A site made largely of exposed β-strands poses a mixed chemical problem: a binder has to cover hydrophobic side chains, accommodate the charges scattered among them and offer partners to backbone groups that would otherwise bond to water. The target here, a DUF3168 domain-containing protein from Sphingomonadaceae, presents such a surface. All structures and changes in binding described below come from computation, with nothing measured at the bench.

Target sequence, possibly one domain of the protein: MTFEEDLRARVIAAPLAAQLAHWEGAPTVHWDDRPEGAGLPAIIFTVIDDAPDYDHDGRDNLIITQVQADTLAPHPALARSISDALGQLLEGAAEVNGRRFVQGLIELARTIPVVGVAGARSVYGRTLRLSIYHKE

Starting minibinder, 89 residues: SDEEFEKLLQKPAKLFRKFRDAAGVNLADAPDEDEEEEENESNNDRIIRHLRKMKRYVKKYSAKAPGVSEEEKEDIIRMIDKLIRMIKQ

The two are predicted to dock like this:
């Protein structure tokens, strides 16, 4: 499966997922955009720096992909707690759908200022930027 | 071998995590040299660039991580250099 699908599957299978809201019967872990109406807490991933498409040296190619993970929550302590657990998870090794996640490195951890909508609950965030070494 | 590289990568990553926590400075906030991505950069070149960034970060913020011994700081650098050599042959 794709790197994005495998990373999402890894996060959904982790204990931290019990703290997330649900969308369409699954924990709210999304790529790029959170669906309108999806609840909190949630995790949103974005690819910052893709591996080149020139591989094809077979299955021994180790790839580094840089991702951003934004954890959003109705409470700042909850956003930090989930984000910290996510960082611990992704720094470790795992195998998901035949993809080996060899090593992750956190390059940035920072609180995001978020603004509520009039009449909406406040949304608090914390962002991680990680470099993830992986191979299929 | 690729397995040897992957196993060796875990060691500096653990020490790097300790260093990052002690220094309190994000790797992303460390200034890069003006060595930008080259057109047609390979996966190996991207890994080397990342390893070099880690090395520069450790050297620059060494004074902010007194809880990490000088031997540990030297070990991070040495292992990173070894990883780079393994990629280059």
């Amino acid at each position: 499966m794709t790197f994005e699908e495998d990373l999402r599957a890894r996060v959904i299978a982790a204990p931290l997922a019990a703290q997330l809201a649900h969308w369409e019967g699954a924990p709210t872990v999304h790529w790029d955009d959170r669906p309108e109406g999806a609840g909190l807490p949630a995790i949103i991933f974005t690819v910052i720096d893709d591996a080149p498409d020139y591989d094809h040296d077979g299955r021994d190619n180790l790839i580094i992909t840089q991702v951003q993970a934004d954890t959003l929550a109705p409470h700042p302590a909850l956003a930090r707690s989930i984000s910290d657990a996510l960082g611990q998870l992704l720094e470790g090794a795992a195998e998901v759908n035949g993809r080996r996640f060899v090593q992750g490195l956190i390059e940035l951890a920072r609180t995001i200022p978020v603004v509520g909508v009039a009449g909406a609950r406040s949304v608090y965030g914390r962002t991680l930027r990680l470099s993830i070494y992986h191979k299929e | 071998s690729d397995e040897e590289f992957e196993k060796l990568l875990q060691k500096p990553a653990k020490l790097f995590r300790k260093f990052r926590d002690a220094a309190g400075v994000n790797l992303a906030d460390a200034p890069d040299e003006d060595e930008e991505e080259e057109e047609n950069e390979s996966n190996n070149d991207r890994i080397i660039r990342h390893l070099r960034k880690m090395k520069r970060y450790v050297k620059k913020y060494s004074a902010k991580a007194p809880g990490v011994s000088e031997e540990e700081k030297e070990d991070i650098i040495r292992m990173i250099d070894k990883l780079i050599r393994m990629i280059k042959q």

The binder's first helix lies across target Leu62, Gln103, Leu105 and Tyr133. A long loop follows, pairing its backbone with the target strand around Glu107, and the second helix meets target Asp49, Ile64 and Tyr133. Each design makes substitutions in the best binder so far, called the reference, and is compared with it.

What does D2N/K53Y do to the starting binder?

Prediction: The modelled interface deteriorates sharply. In the first helix, Asn2 removes a like-charge pairing with target Asp60 and bonds to its backbone. In the second, Tyr53 presses against target Glu107, which lysine only grazed, and bonds to its backbone too. However, binder Asn26 loses target Leu108 and Ala109, and binder Leu27 loses its backbone bond to Glu107, suggesting that the ring displaces the loop.

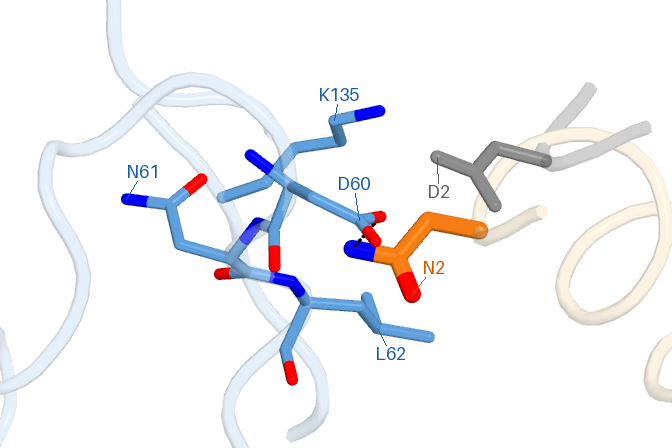
D2N, with the old side chain gray, the new one orange and target Asp60, Asn61, Leu62 and Lys135 blue. In every panel, a dashed line is a polar contact in that particular model; a bond that most other predictions lack is treated as absent in the text.

How does R17K/E37D compare?

Prediction: Modelled binding is about the same, and the reference stays. Lys17, in the first helix, keeps arginine's salt bridge to target Glu91. In the loop, Asp37 lacks glutamate's close approach to target Asp49, with no evident benefit.

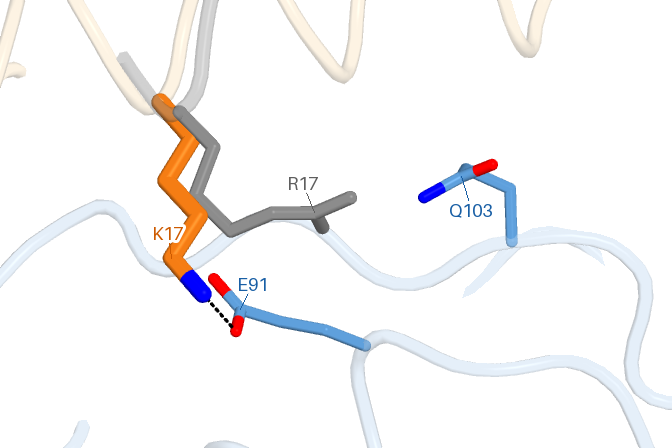
R17K beside target Glu91 and Gln103.

What follows from N26V/N43V?

Prediction: This is a far poorer predicted binder, with no reliable placement on the target. Binder Asn26 had rested against target Leu108 and bonded to the Ala109 backbone, whereas Asn43, in the second helix, made only glancing contact. Valine's side chain cannot hydrogen-bond, so the loop substitution is the likelier cause.

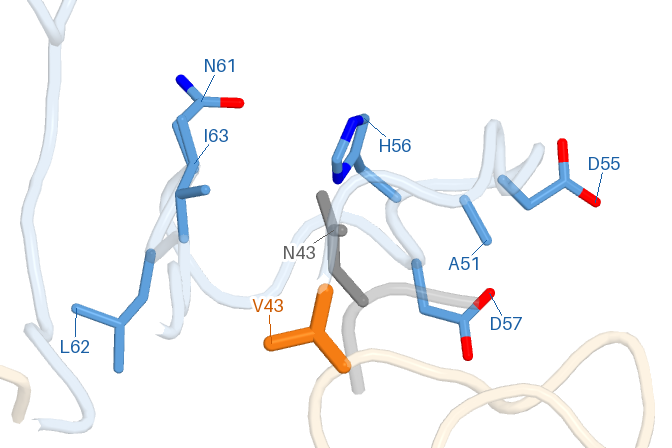
N43V among target residues including Ala51, Asp55, Leu62 and Ile63.

How does R17H/A28Y fare?

Prediction: The pair is disfavored by the calculation. His17 trades the salt bridge with target Glu91 for a bond to the Ile106 backbone, and binder Arg20 also loses its bridge to Glu91. In the loop, Tyr28 keeps the backbone pairing with target Glu107 and adds a bond to Arg129. Depriving Glu91 of both positive partners may outweigh these gains.

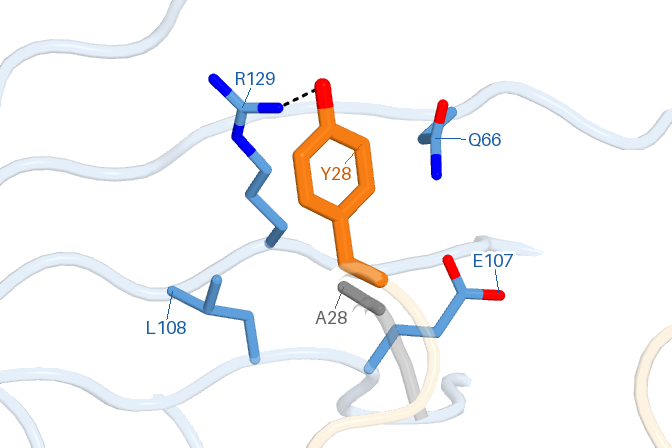
A28Y with target Gln66, Glu107, Leu108 and Arg129.

What is the effect of R17I/N44D?

Prediction: The modelled interaction gets much stronger, and this design becomes the reference. Ile17 gives up the salt bridge but still lies against target Glu91 and now reaches Leu105, while binder Arg20 continues to pair with the acid. Asp44, in the second helix, just brushes target Asp57 and Arg59, where asparagine had no lasting contact. Better hydrophobic cover of Leu105 is a plausible explanation, though neither substitution is tested alone.

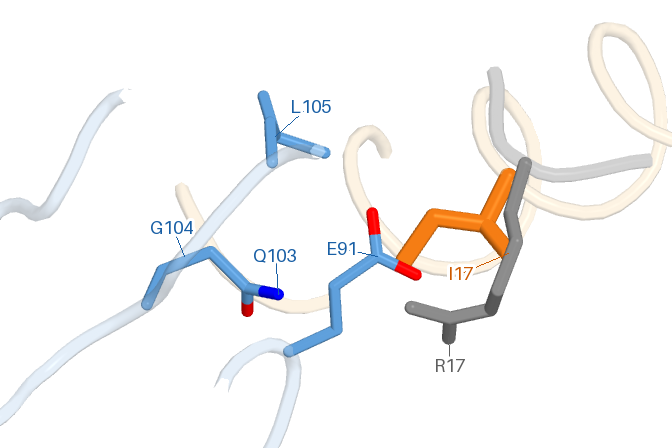
R17I with target Glu91, Gln103, Gly104 and Leu105.

What happens with A22D/A28S/E41L?

Prediction: The modelled interface holds level, so these are not carried forward. Ser28 adds a hydrogen bond to the backbone of target Glu107 but loses alanine's packing. Leu41, further along the loop, skims target Pro52 and Asp55, and binder Asp22 stays out of contact. Binder Ile47 also slips off target Leu62.

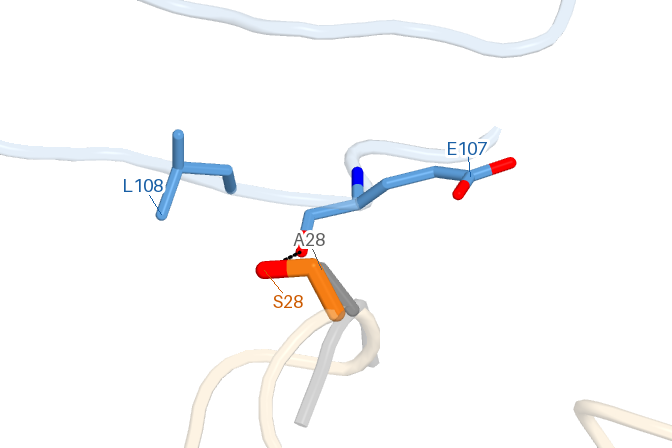
A28S beside target Glu107 and Leu108.

Where does E41L/I47V leave the binder?

Prediction: Expected binding hardly moves, and the reference stands. In the second helix, Ile47 touched target Leu62, Ile64 and Tyr133, while the shorter valine reaches only Tyr133. Leu41 finds no stable partner. Some of the packing at position 47 appears dispensable.

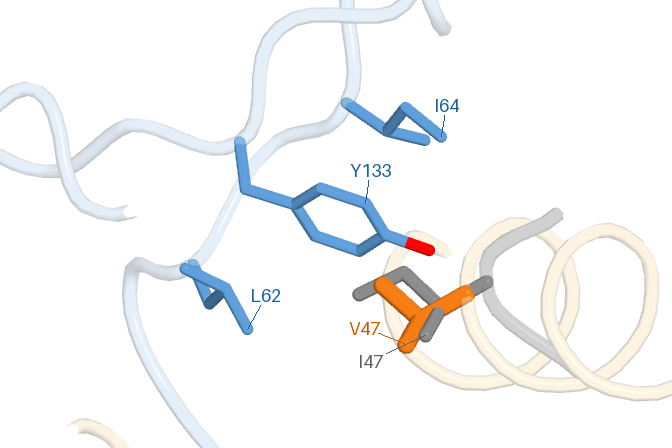
I47V with target Leu62, Ile64 and Tyr133.

What does P12A/A28S/E41L change?

Prediction: It is predicted to improve binding and becomes the reference. Ser28 again adds a bond to the target Glu107 backbone, Leu41 lightly meets target Pro52 and Asp55, and binder Gln10 gains contact with target Val102. Position 12 has no lasting target contact before or after, but replacing proline may steady the first helix. That would fit the neutral result of A22D/A28S/E41L, although Asp22 could instead have masked a benefit there.

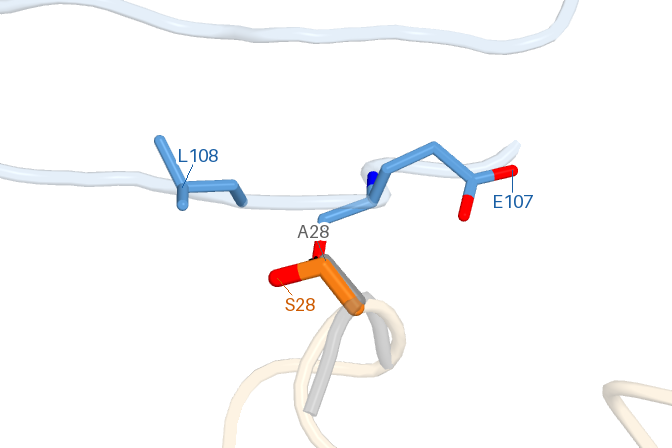
A28S with target Glu107 and Leu108.

How does the calculation treat Q10R/E38D/H50Q?

Prediction: It shows no real preference, leaving the reference in place. In the second helix, Gln50 keeps histidine's contacts with target Ile64 and Glu107 but loses Leu105, Ser131 and Tyr133. Arg10 stays against target Val102 without glutamine's hydrogen bond, and loop position 38 remains unengaged. New contacts elsewhere, including binder Leu27 on target Leu105, may compensate.

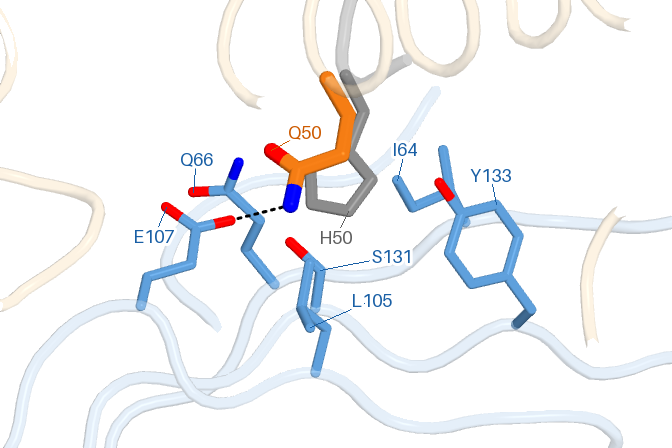
H50Q among target Ile64, Gln66, Leu105, Glu107, Ser131 and Tyr133.

What comes of S28T/E38D?

Prediction: This is a comparable predicted binder and is not adopted. Thr28 retains the backbone pairing with target Glu107, exchanging serine's extra bond and its contact with target Leu108 for packing against Glu107. Binder Asp38 again has no partner.

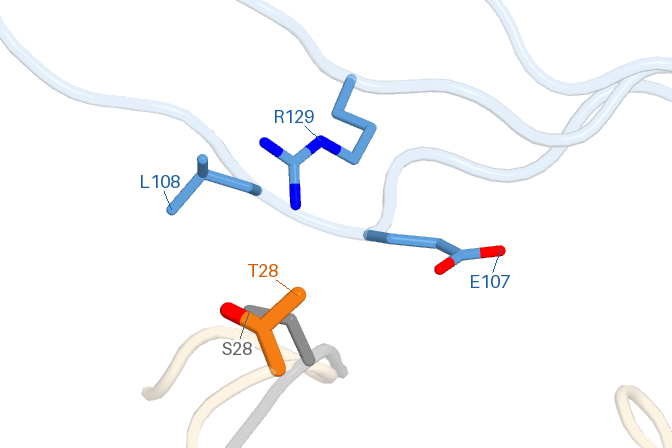
S28T near target Glu107, Leu108 and Arg129.

How does the interface respond to L9K/R20K/E39Q?

Prediction: The modelled interaction gets much weaker, and no dependable bound arrangement emerges. In the first helix, Leu9 had rested on target Tyr133 and Arg20 had paired with target Glu91, while loop residue Glu39 was free. Putting a charge into a hydrophobic contact is a likely cost, but the three effects cannot be separated.

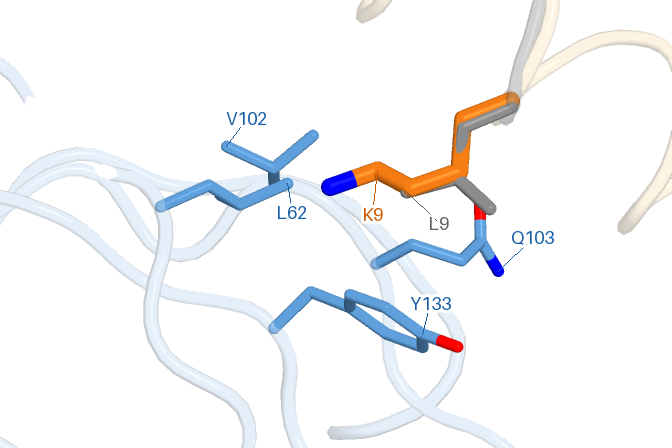
L9K laid onto the earlier design's pose, with target Leu62, Val102, Gln103 and Tyr133.

What about D2E/A13M?

Prediction: Computed binding is essentially unchanged, as is the reference. Met13, in the first helix, extends alanine's contact with target Gln103 to Leu105 and Tyr133, while Glu2 remains near the like charge of target Asp60. The contacts do not explain why the added packing brings no gain.

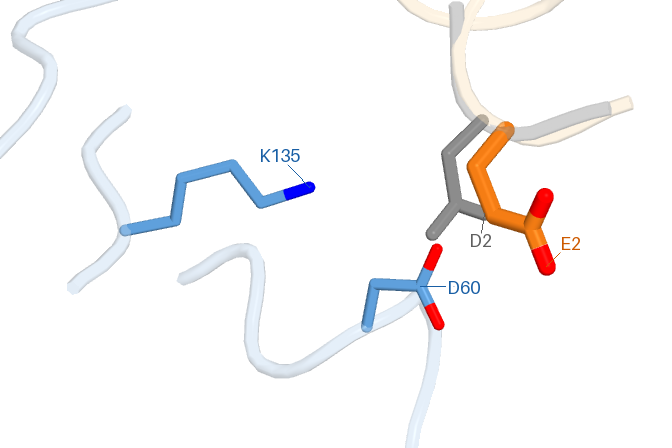
D2E beside target Asp60 and Lys135.

What results from L9Y/E38G/K53Y?

Prediction: The set is predicted to impair binding severely. Tyr9 keeps contact with target Tyr133 and adds Gln103, and binder Gly38 stays unengaged. Tyr53 forfeits the salt bridge that lysine makes with target Glu107 in this reference. Binder Asn26 and Leu27 lose the same strand contacts as with D2N/K53Y, which points to the shared tyrosine without proving it responsible.

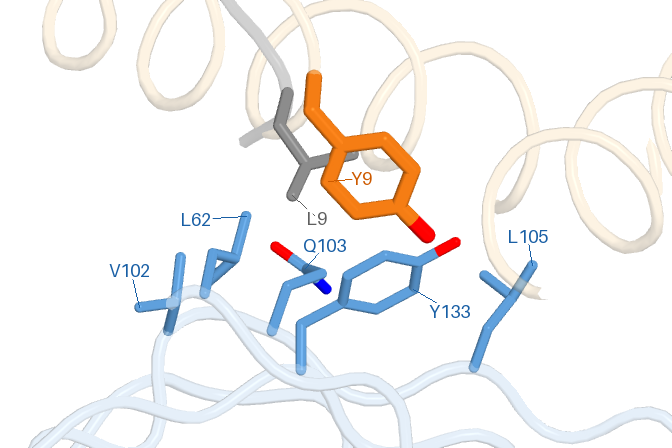
L9Y among target Leu62, Val102, Gln103, Leu105 and Tyr133.

How does F5L/L41F/R46A turn out?

Prediction: The modelled interface is about as good, and the reference is retained. Ala46, in the second helix, loses arginine's salt bridge to target Asp49 and its contact with Ala51. Leu5 scarcely reaches target Leu62, where phenylalanine had packed, and Phe41 only grazes target Pro52. Binder Leu9 gains target Gln103. The lost bridge may be worth little because water competes for such charges.

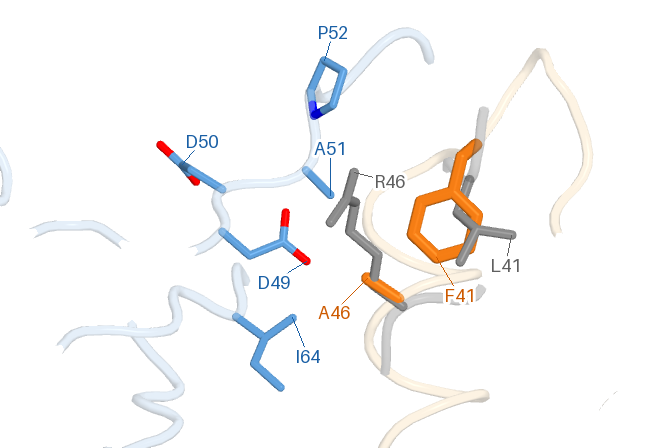
R46A and L41F with target Asp49, Asp50, Ala51, Pro52 and Ile64.

What does F5M/N43V/I47M do?

Prediction: Modelled affinity stays similar, and none of the three is kept. Met5 preserves contact with target Leu62, and Met47 adds that residue to target Ile64 and Tyr133. Val43 still touches target Ile63 but loses Ala51 and the bonds that asparagine now makes to the Leu62 and Ile64 backbone. This tolerance further implicates N26V in the earlier N26V/N43V result, though the background differs.

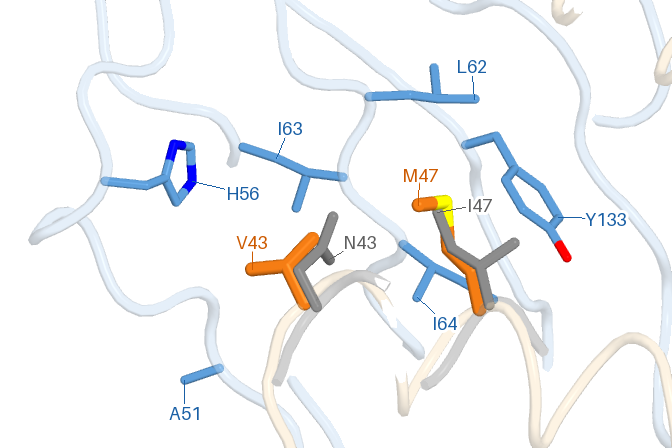
N43V and I47M with target Ala51, His56, Leu62, Ile63, Ile64 and Tyr133.

How does D2N/S28F compare with the reference?

Prediction: It is neither favored nor disfavored by the calculation, so the reference remains. Asn2 rests against target Asp60 without the charge repulsion. Phe28 loses serine's extra bond but keeps the backbone pairing with target Glu107 and contact with Leu108. Position 28 apparently has room for a ring, and D2N looks an unlikely cause of the D2N/K53Y decline.

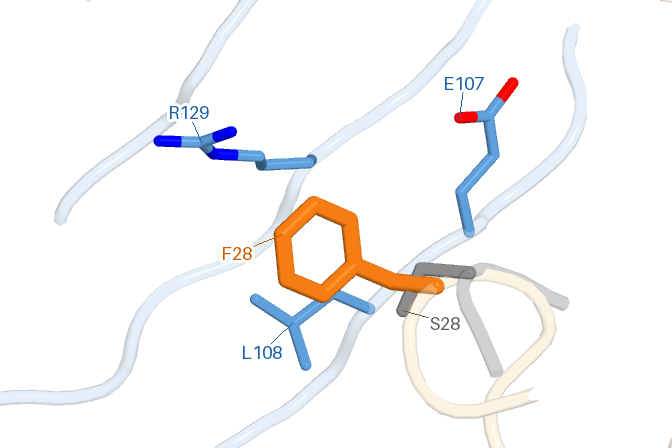
S28F beside target Glu107, Leu108 and Arg129.

What is the outcome of N26Q/S28A/G67D?

Prediction: The modelled interaction is of similar strength, and the reference is unchanged. Gln26 preserves asparagine's contact with target Leu108 and its bond to the Ala109 backbone, suggesting that either amide serves. Ala28 keeps only the backbone pairing with target Glu107, and binder loop position 67 stays off the interface.

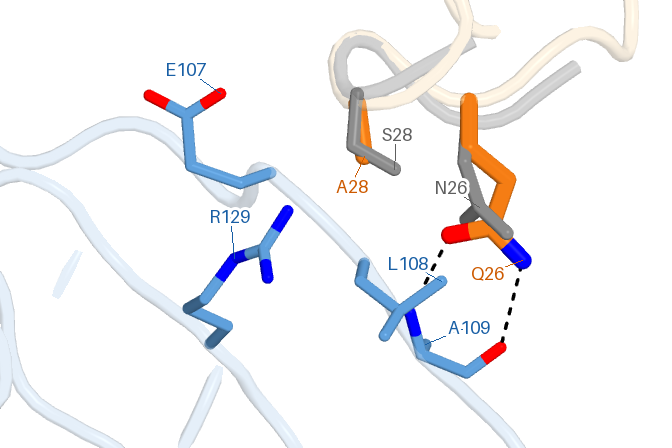
N26Q and S28A with target Glu107, Leu108, Ala109 and Arg129.

The best design overall carries P12A/R17I/A28S/E41L/N44D. It is a far better predicted binder than the start, with a confidently modelled interface.

Final sequence: SDEEFEKLLQKAAKLFIKFRDAAGVNLSDAPDEDEEEEENLSNDDRIIRHLRKMKRYVKKYSAKAPGVSEEEKEDIIRMIDKLIRMIKQ

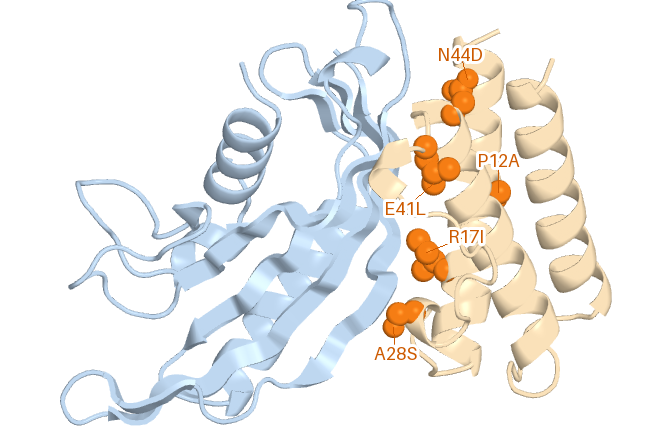
The final complex, with the target pale blue, the binder pale orange and side chains that differ from the start as orange spheres.

For this target, the predictions favor a first helix with a hydrophobic face: binder Phe5 on target Leu62, binder Leu9 on target Tyr133, and binder Phe16 and Ile17 on target Leu105. Complementary charges flank it, with binder Glu6 meeting target Arg100 and Lys135, and binder Arg20 meeting target Glu91. Ile17 and Ala12 both belong to favored designs, though each arrived with other substitutions.

In the binder's loop, the predictions favor an amide at position 26 and backbone pairing from positions 27 and 28 to target Glu107, with considerable freedom in the side chain at 28. In the second helix, they accept several aliphatic side chains at 47 and histidine or glutamine at 50, and they support keeping Lys53 opposite target Glu107. Binder positions 2, 38, 41 and 46 appear forgiving. The changes to avoid, all inferred from combined substitutions, are tyrosine at 53, valine at 26, a positive charge at 9 and any that leave target Glu91 without a positive partner.